# Redesigning a minibinder for a Streptomyces UTRA domain protein

The target is a UTRA domain-containing protein from Streptomyces.

Target sequence: AGRVPHQEIRVQMVRLAAEEAEHLGVPANDPATQRHCLRSVDGTPLSTQSTLYPEWLVDAHPRLRDPDDIPEGTTRYLADRGVHQIGTRDRLRARMPTPEETQLLQLGAGGVAVLHWVRIGYSDTRPVRCTDTVLRGDLNELNFDLGDLSALGDKEHLS

Starting binder sequence: SPELVTVDVDLVVRPYDTGEVHRVHVRVLVPADASLSDVVRVVADQISEQVGADVLDIDAPVDR

Backbone model:
Amino acid sequence: AGRVPHQEIRVQMVRLAAEEAEHLGVPANDPATQRHCLRSVDGTPLSTQSTLYPEWLVDAHPRLRDPDDIPEGTTRYLADRGVHQIGTRDRLRARMPTPEETQLLQLGAGGVAVLHWVRIGYSDTRPVRCTDTVLRGDLNELNFDLGDLSALGDKEHLS
Amino acid sequence: SPELVTVDVDLVVRPYDTGEVHRVHVRVLVPADASLSDVVRVVADQISEQVGADVLDIDAPVDR
Repeated sequence: AGRVPHQEIRVQMVRLAAEEAEHLGVPANDPATQRHCLRSVDGTPLSTQSTLYPEWLVDAHPRLRDPDDIPEGTTRYLADRGVHQIGTRDRLRARMPTPEETQLLQLGAGGVAVLHWVRIGYSDTRPVRCTDTVLRGDLNELNFDLGDLSALGDKEHLS
Repeated sequence: SPELVTVDVDLVVRPYDTGEVHRVHVRVLVPADASLSDVVRVVADQISEQVGADVLDIDAPVDR
């Protein structure tokens, strides 16, 4: 009841910078809806996630503007309404944090890199979202199994 | 809580783009006294938002 929130969601209208607009297949300076989330465990931030949705999608699905959490997740919410993500493009890089990221992620005076992961999600007709995740590089490790490994049984991930 | 400990969370997700099931293994360092169920929720939400997928199954240490 008195626990520190594990996610803090902010929703706002933003104007798209050129790169963001290119990711979403819309003109530069178009409006978009940003859903920003700070994720933490017991007051220790792990990551921020910021998802941009183009206005044409949000106009059709206005709950995306609602600052309350969408408990089933935005991707499920959209899929249930016929907006299916069928492919992605991803960029992942390590870098030093910006001053804002340092503050939000409580990175202190230095030396902690972040993992910056950008994913553009595509429907069969066009981009529908771009998720920008910044992970504390000292607190997160992600491991992915690629391809069908079912013939090997479910083995431990890389250590 | 002074110290960080490793928690491993194994997720089975289904991205809507193919219907194929993917496995994602996440290791995080969190405060030692953190509730394991809270850690699992945070990790699951982080991955679900990033990959745009349903979380179908979670395998993680049991909260005491």

All structures and outcomes here are computed, so each verdict comes from a modelled interface rather than a laboratory measurement.

1. What does Y16Q/Q50H do to the starting binder? Prediction: the mutant comes out ahead and becomes the current lead. On the binder's helix, Gln50 lies against target Trp117 and hydrogen bonds to Thr133. His50 hydrogen bonds to both and also nestles against target Val118, Arg119 and Thr131. In a binder loop, Gln16 keeps the tyrosine's contact with target Thr75 but gives up Arg76 and Ala79. A flat, polar histidine ring may fill this patch of sheet better, though either substitution could be responsible.

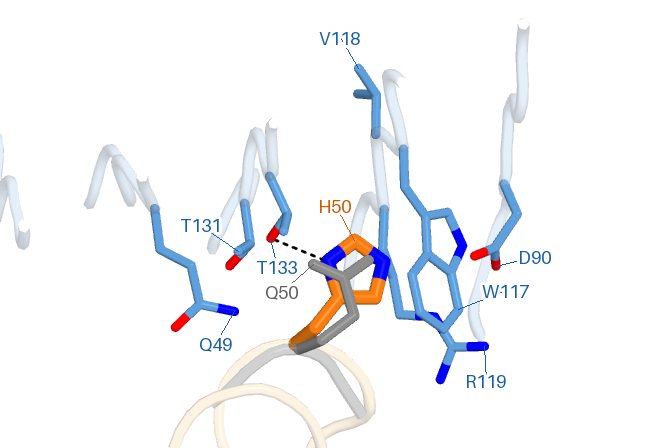
Q50H beside target Trp117, Arg119 and Thr133, with the old side chain gray, the new one orange and target residues blue. The close-ups each come from a single predicted structure, whose polar contacts are dashed; the text counts only contacts that most of the models share.

2. How does the helix take Q46M/E49L? Prediction: the complex is strongly destabilized, and the binder cannot be placed reliably. In the current lead, Gln46 hydrogen bonds to target Ser47 and Asn140, and binder Glu49 to target Thr74. Both replacements are nonpolar. Leucine's inability to bond with Thr74 is a plausible cause, but this mutant does not separate the two changes.

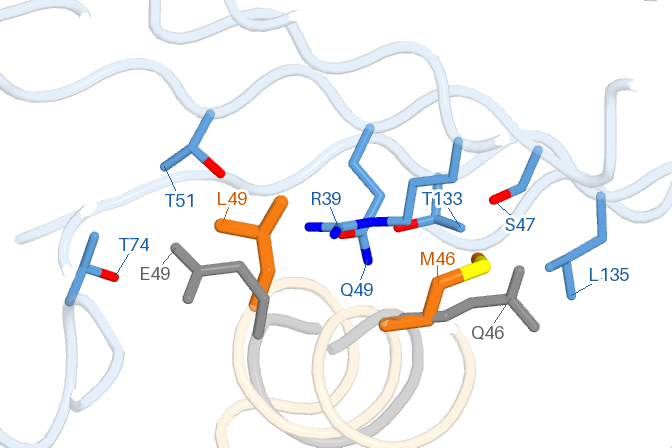
Q46M/E49L laid onto the earlier design's pose, near target Ser47, Thr74 and Leu135.

3. What follows from D54H/D59S on the binder's third strand? Prediction: it underperforms badly in silico, with no dependable binding arrangement. Binder Asp54 forms a salt bridge with target Arg76, whereas binder Asp59 has no lasting partner on the target. Losing the bridge is the likelier explanation, since histidine offers arginine no negative charge.

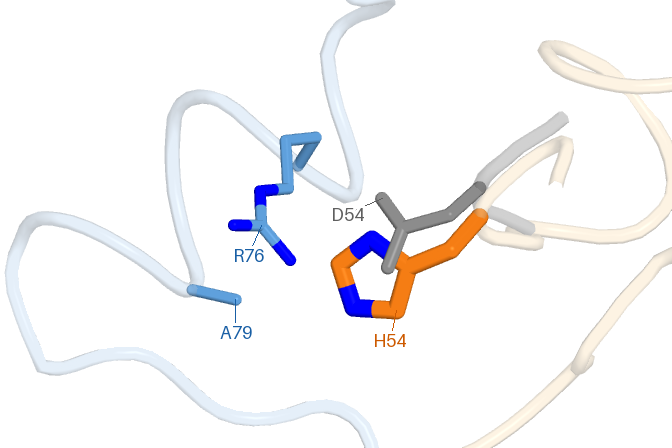
D54H with target Arg76 and Ala79.

4. Where does V28H/V39E land? Prediction: far behind, with its position on the target unresolved. Val28, on the binder's second strand, rests against target Asn140, and Val39, on its helix, against target Val41. Larger polar groups may fit poorly here, particularly a charged glutamate facing a hydrophobic valine.

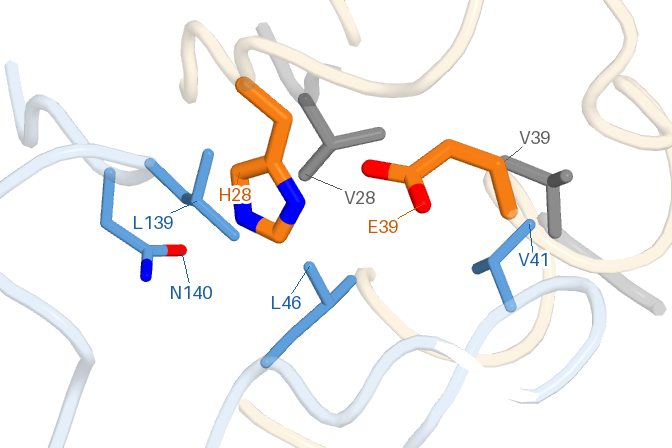
V28H/V39E among target Val41, Leu46, Leu139 and Asn140.

5. What is the effect of P31K/V51D? Prediction: it greatly destabilizes the modelled complex, and no convincing fit emerges. Pro31, on the binder's second strand, touches target Thr44, while the backbone of its helix residue Val51 hydrogen bonds to target Arg119 and Arg129. Aspartate might seem a natural partner for arginines, but burying its charge, or giving up the rigid proline, may cost more than it returns.

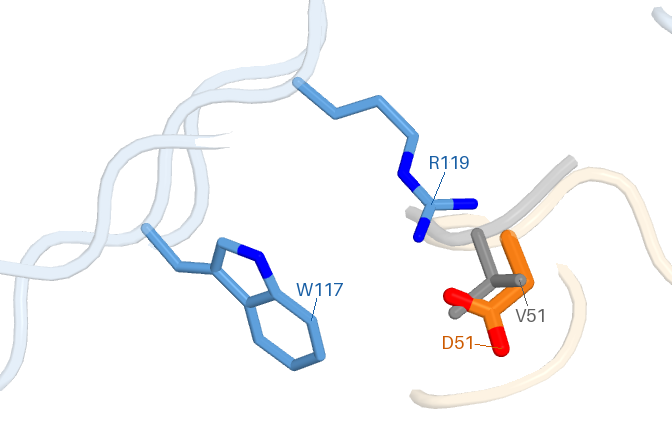
V51D next to target Trp117 and Arg119.

6. How does R23K/D63H compare? Prediction: it outperforms the current lead in silico, and both substitutions are kept. On the binder's second strand, Lys23 makes the same backbone hydrogen bond to target Asp145 as arginine does. Binder loop position 63 has no persistent target contact with either side chain. The contacts do not explain the gain.

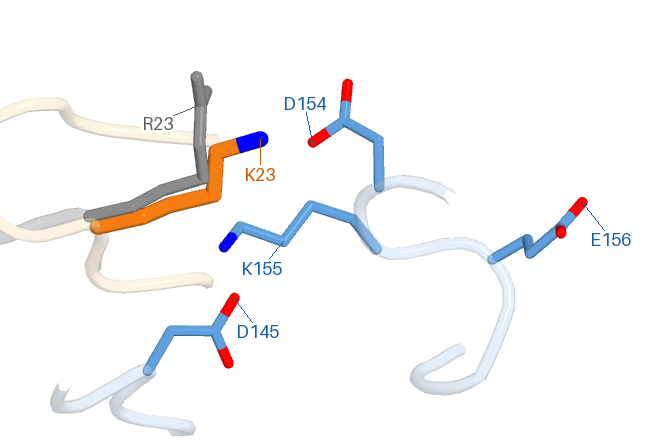
R23K with target Asp145, Asp154, Lys155 and Glu156.

7. What happens with H25R/E49L? Prediction: the mutant falls far behind and has no trustworthy placement. Binder His25 pairs its backbone with target Asn143, something arginine could in principle also do. Leucine, however, cannot replace the hydrogen bonds from binder Glu49 to target Thr74. E49L has now appeared in two large setbacks, which casts suspicion on it without isolating it.

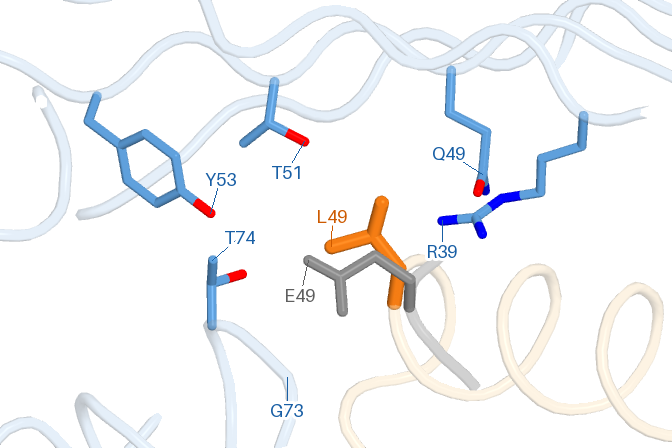
E49L near target Tyr53, Gly73 and Thr74.

8. How does R41L/D45E on the helix fare? Prediction: it underperforms in silico. Binder Leu41 touches target His6, as the arginine does. Binder Asp45 only grazes the target, while the longer Glu45 reaches a salt bridge with target Arg39 but also approaches the negative Asp69. That repulsion, together with a lost hydrogen bond between binder Asp17 and target Thr88, may outweigh the new bridge.

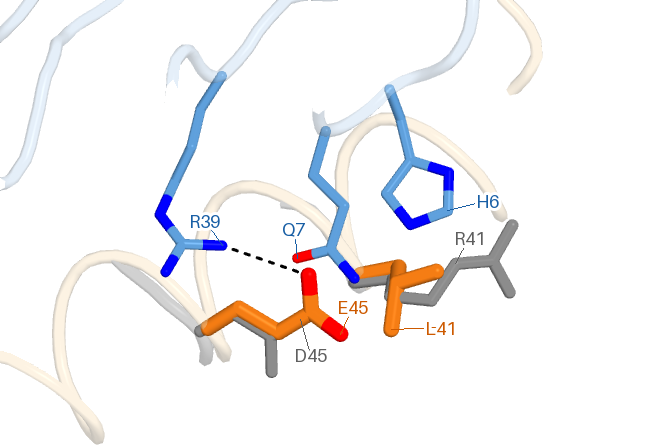
R41L/D45E with target His6, Gln7 and Arg39.

9. What comes of D33M/V39L? Prediction: the complex is heavily destabilized, leaving its geometry uncertain. Binder loop residue Asp33 sits near target Asp42, so removing its charge looks helpful on paper. But binder Val39 meets target Val41 directly, and leucine may be too bulky there. The earlier mutant containing V39E fits that reading, although methionine could share the blame.

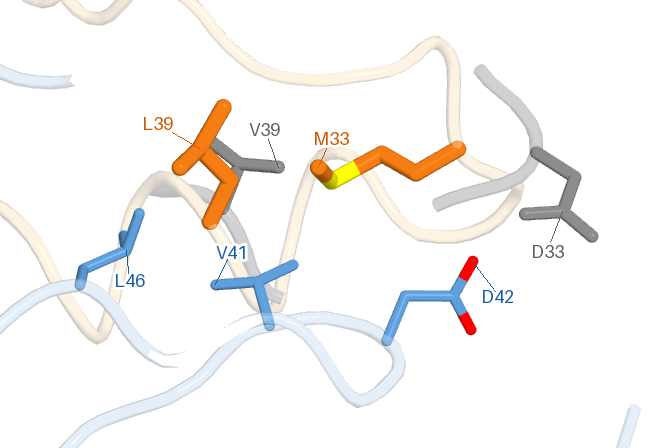
D33M/V39L beside target Val41, Asp42 and Leu46.

10. What does E49Q/D54E change? Prediction: it comes out far behind, without a credible docked structure. Glutamine keeps roughly the shape of binder Glu49 but removes the charge facing target Thr74. Glutamate keeps the charge of binder Asp54 but lengthens its reach toward target Arg76. Both substitutions are conservative, which suggests that at least one site is particular about charge or length.

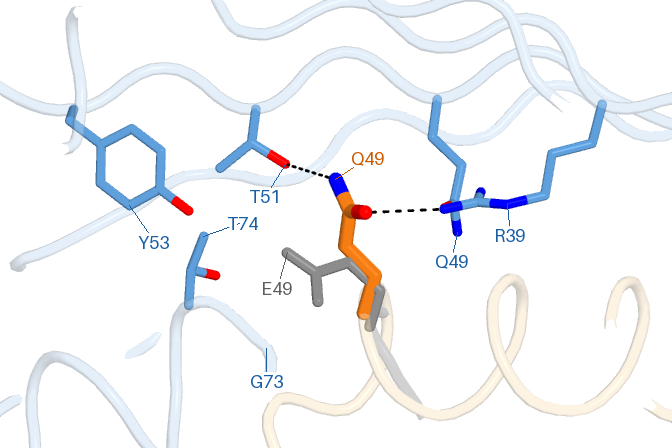
E49Q near target Tyr53, Gly73 and Thr74.

11. Where does D17Y/K23R stand? Prediction: behind the current lead. In the binder loop, Tyr17 still lies along target Ile86, Gly87 and Thr88, but lacks the aspartate's hydrogen bond to Thr88. Restoring binder Arg23 preserves the backbone pairing with target Asp145. The missing hydrogen bond may matter, though the mutant also undoes part of an earlier favorable pair.

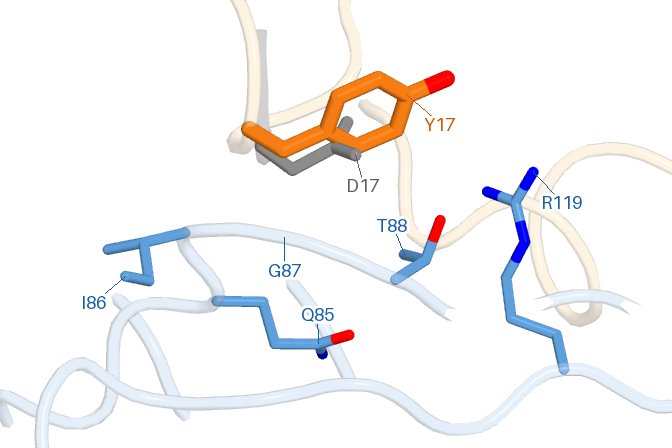
D17Y alongside target Ile86, Gly87 and Thr88.

12. How does the complex respond to H25N/Q46M? Prediction: the pair stabilizes it, and this mutant becomes the current lead. Binder Asn25 retains the backbone pairing with target Asn143 and hydrogen bonds to it through its side chain. Binder Met46 gives up glutamine's bonds to target Ser47 and Asn140, but presses against Arg39 and Thr133 as well as Leu135. Broader packing may repay the lost polar contacts. Methionine is at least tolerated here, pointing again to E49L in mutant 2.

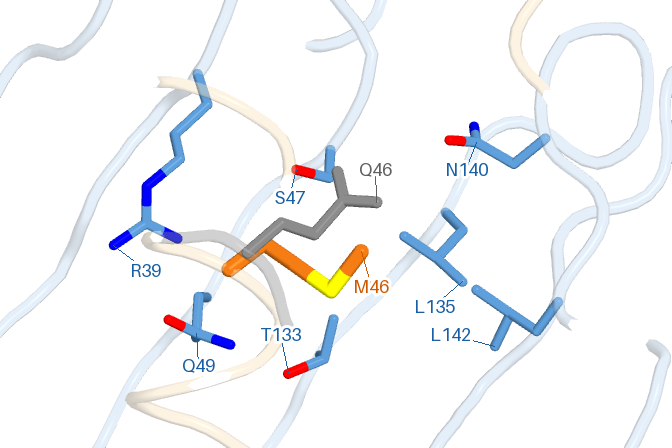
Q46M among target Arg39, Ser47, Thr133, Leu135 and Asn140.

13. What about V28R/D54S? Prediction: it underperforms by a wide margin. Binder Val28 only brushes the target, whereas Arg28 lies against target Leu46 and Leu139 and hydrogen bonds to Asn140. Binder Ser54, however, loses the salt bridge to target Arg76, and the backbone bond between binder Asp17 and target Gln85 disappears too. Every mutant replacing Asp54 has done poorly, suggesting that the bridge matters, though each carries a second substitution.

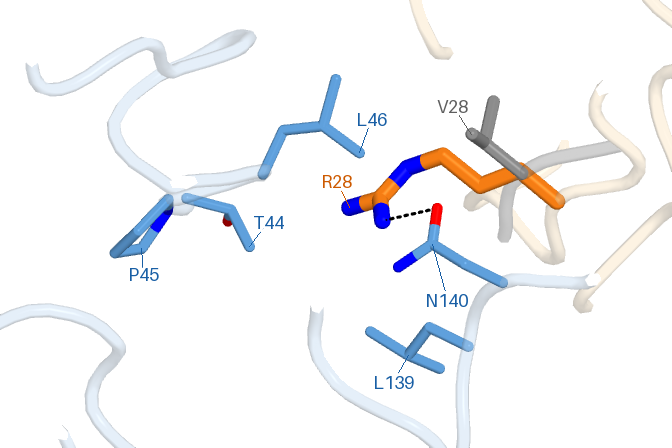
V28R with target Leu46, Leu139 and Asn140.

14. What happens when Q16Y/H63D restores two starting residues? Prediction: the complex is destabilized. Binder Gln16 now touches target Thr75, His84 and Gln85 and hydrogen bonds to the Gln85 backbone. Tyr16 keeps Thr75 but otherwise engages target Arg76, and neighboring binder Asp17 loses its hold on target Thr88. Binder position 63 still has no regular partner. Glutamine may seat this loop better, but an effect from position 63 cannot be excluded.

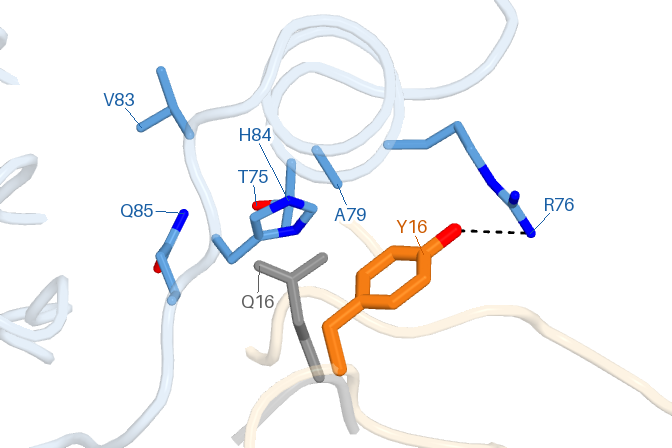
Q16Y near target Thr75, Arg76, His84 and Gln85.

15. What does H22D do alone? Prediction: it comes out about level, and the current lead stays. On the binder's second strand, both histidine and aspartate rest against target Leu146, so this contact seems fairly indifferent to charge.

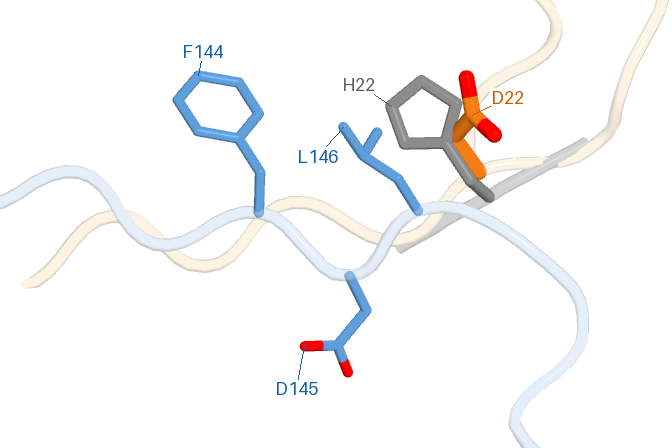
H22D beside target Phe144, Asp145 and Leu146.

16. How does H22Y/R41Y perform? Prediction: it roughly matches the current lead and is not carried forward. Binder Tyr22 reaches target Phe144 as well as Leu146. Binder Tyr41 stays against target His6 and adds Gln7, trading arginine's hydrogen bond to His6 for one to Asp69. Added contacts evidently need not raise predicted affinity.

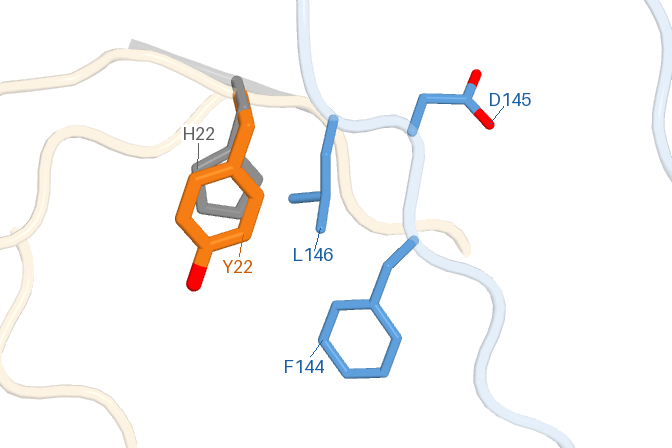
H22Y beside target Phe144, Asp145 and Leu146.

17. What is the result of L29W? Prediction: the mutant comes out ahead and takes over as the current lead. On the binder's second strand, Leu29 pairs its backbone with target Leu139 and leans against it. Trp29 preserves this and spreads across target Asn140 and Glu141. As the only substitution, it earns the credit, probably because its broad ring covers more of the target's strand.

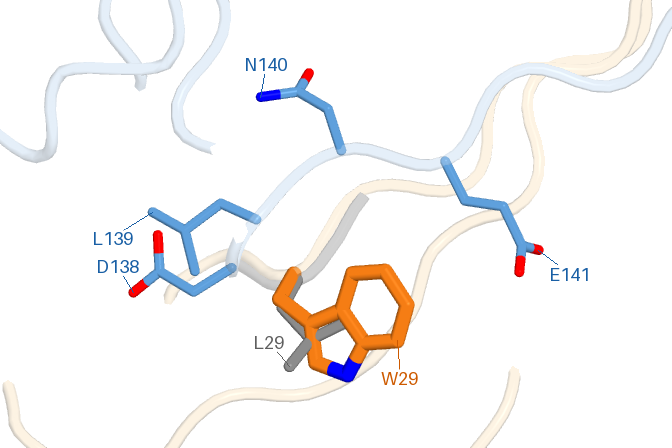
L29W with target Leu139, Asn140 and Glu141.

18. How does D17M/G52D turn out? Prediction: it strongly destabilizes the modelled complex. Binder loop residue Gly52 hardly meets the target, while Asp52 forms salt bridges with target Arg119 and Arg129 and hydrogen bonds to Thr75 and Gln85. Meanwhile, binder Met17 loses the aspartate's bonds to target Gln85 and Thr88. Those losses may dominate, or the loop may need glycine's backbone freedom.

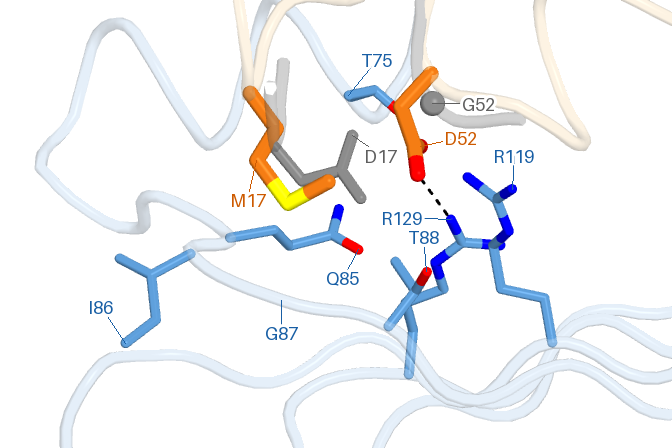
D17M/G52D among target Gln85, Thr88, Arg119 and Arg129.

The best design overall is mutant 17, which carries Y16Q/R23K/H25N/L29W/Q46M/Q50H/D63H and comes out far ahead of the starting binder in the prediction.

Final binder sequence: SPELVTVDVDLVVRPQDTGEVHKVNVRVWVPADASLSDVVRVVADMISEHVGADVLDIDAPVHR

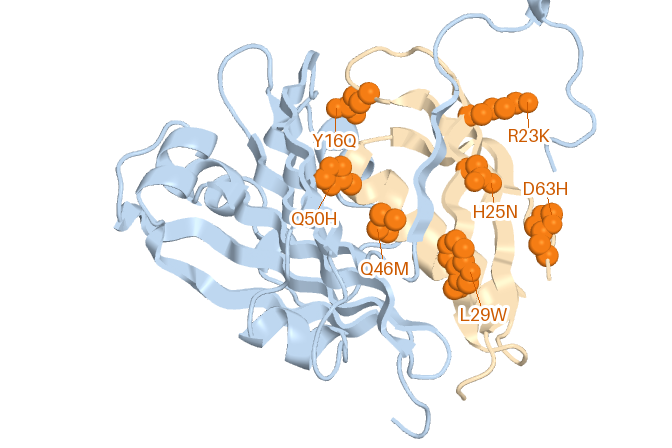
The whole final complex, with the target pale blue, the binder pale orange and side chains that differ from the start as orange spheres.

For this target, the predictions favor a binder strand whose positions 23, 25, 27 and 29 pair backbone to backbone with target Asp145, Asn143, Glu141 and Leu139. Binder valines 24 and 26 supply hydrophobic contact with target Phe144 and Leu142. Tryptophan at binder position 29 is the one individually demonstrated gain in silico, while position 22 accepts varied side chains.

On the binder's helix, the favored combination has methionine at 46 against target Leu135, histidine at 50 against target Trp117, and glutamate at 49 bonding to target Thr74. Elsewhere, the predictions prefer polar binder residues Gln16 and Asp17 along target residues 84 to 88, and the short, acidic binder Asp54 opposite target Arg76. These preferences are inferred from paired substitutions.

With the same caution, the predictions argue against replacing binder Asp17, Glu49 or Asp54, enlarging binder Val28 or Val39, or introducing charge at binder positions 31, 51 and 52. Mutants that gain salt bridges can still fall behind, so it is safer to extend packing while keeping the established polar anchors in place.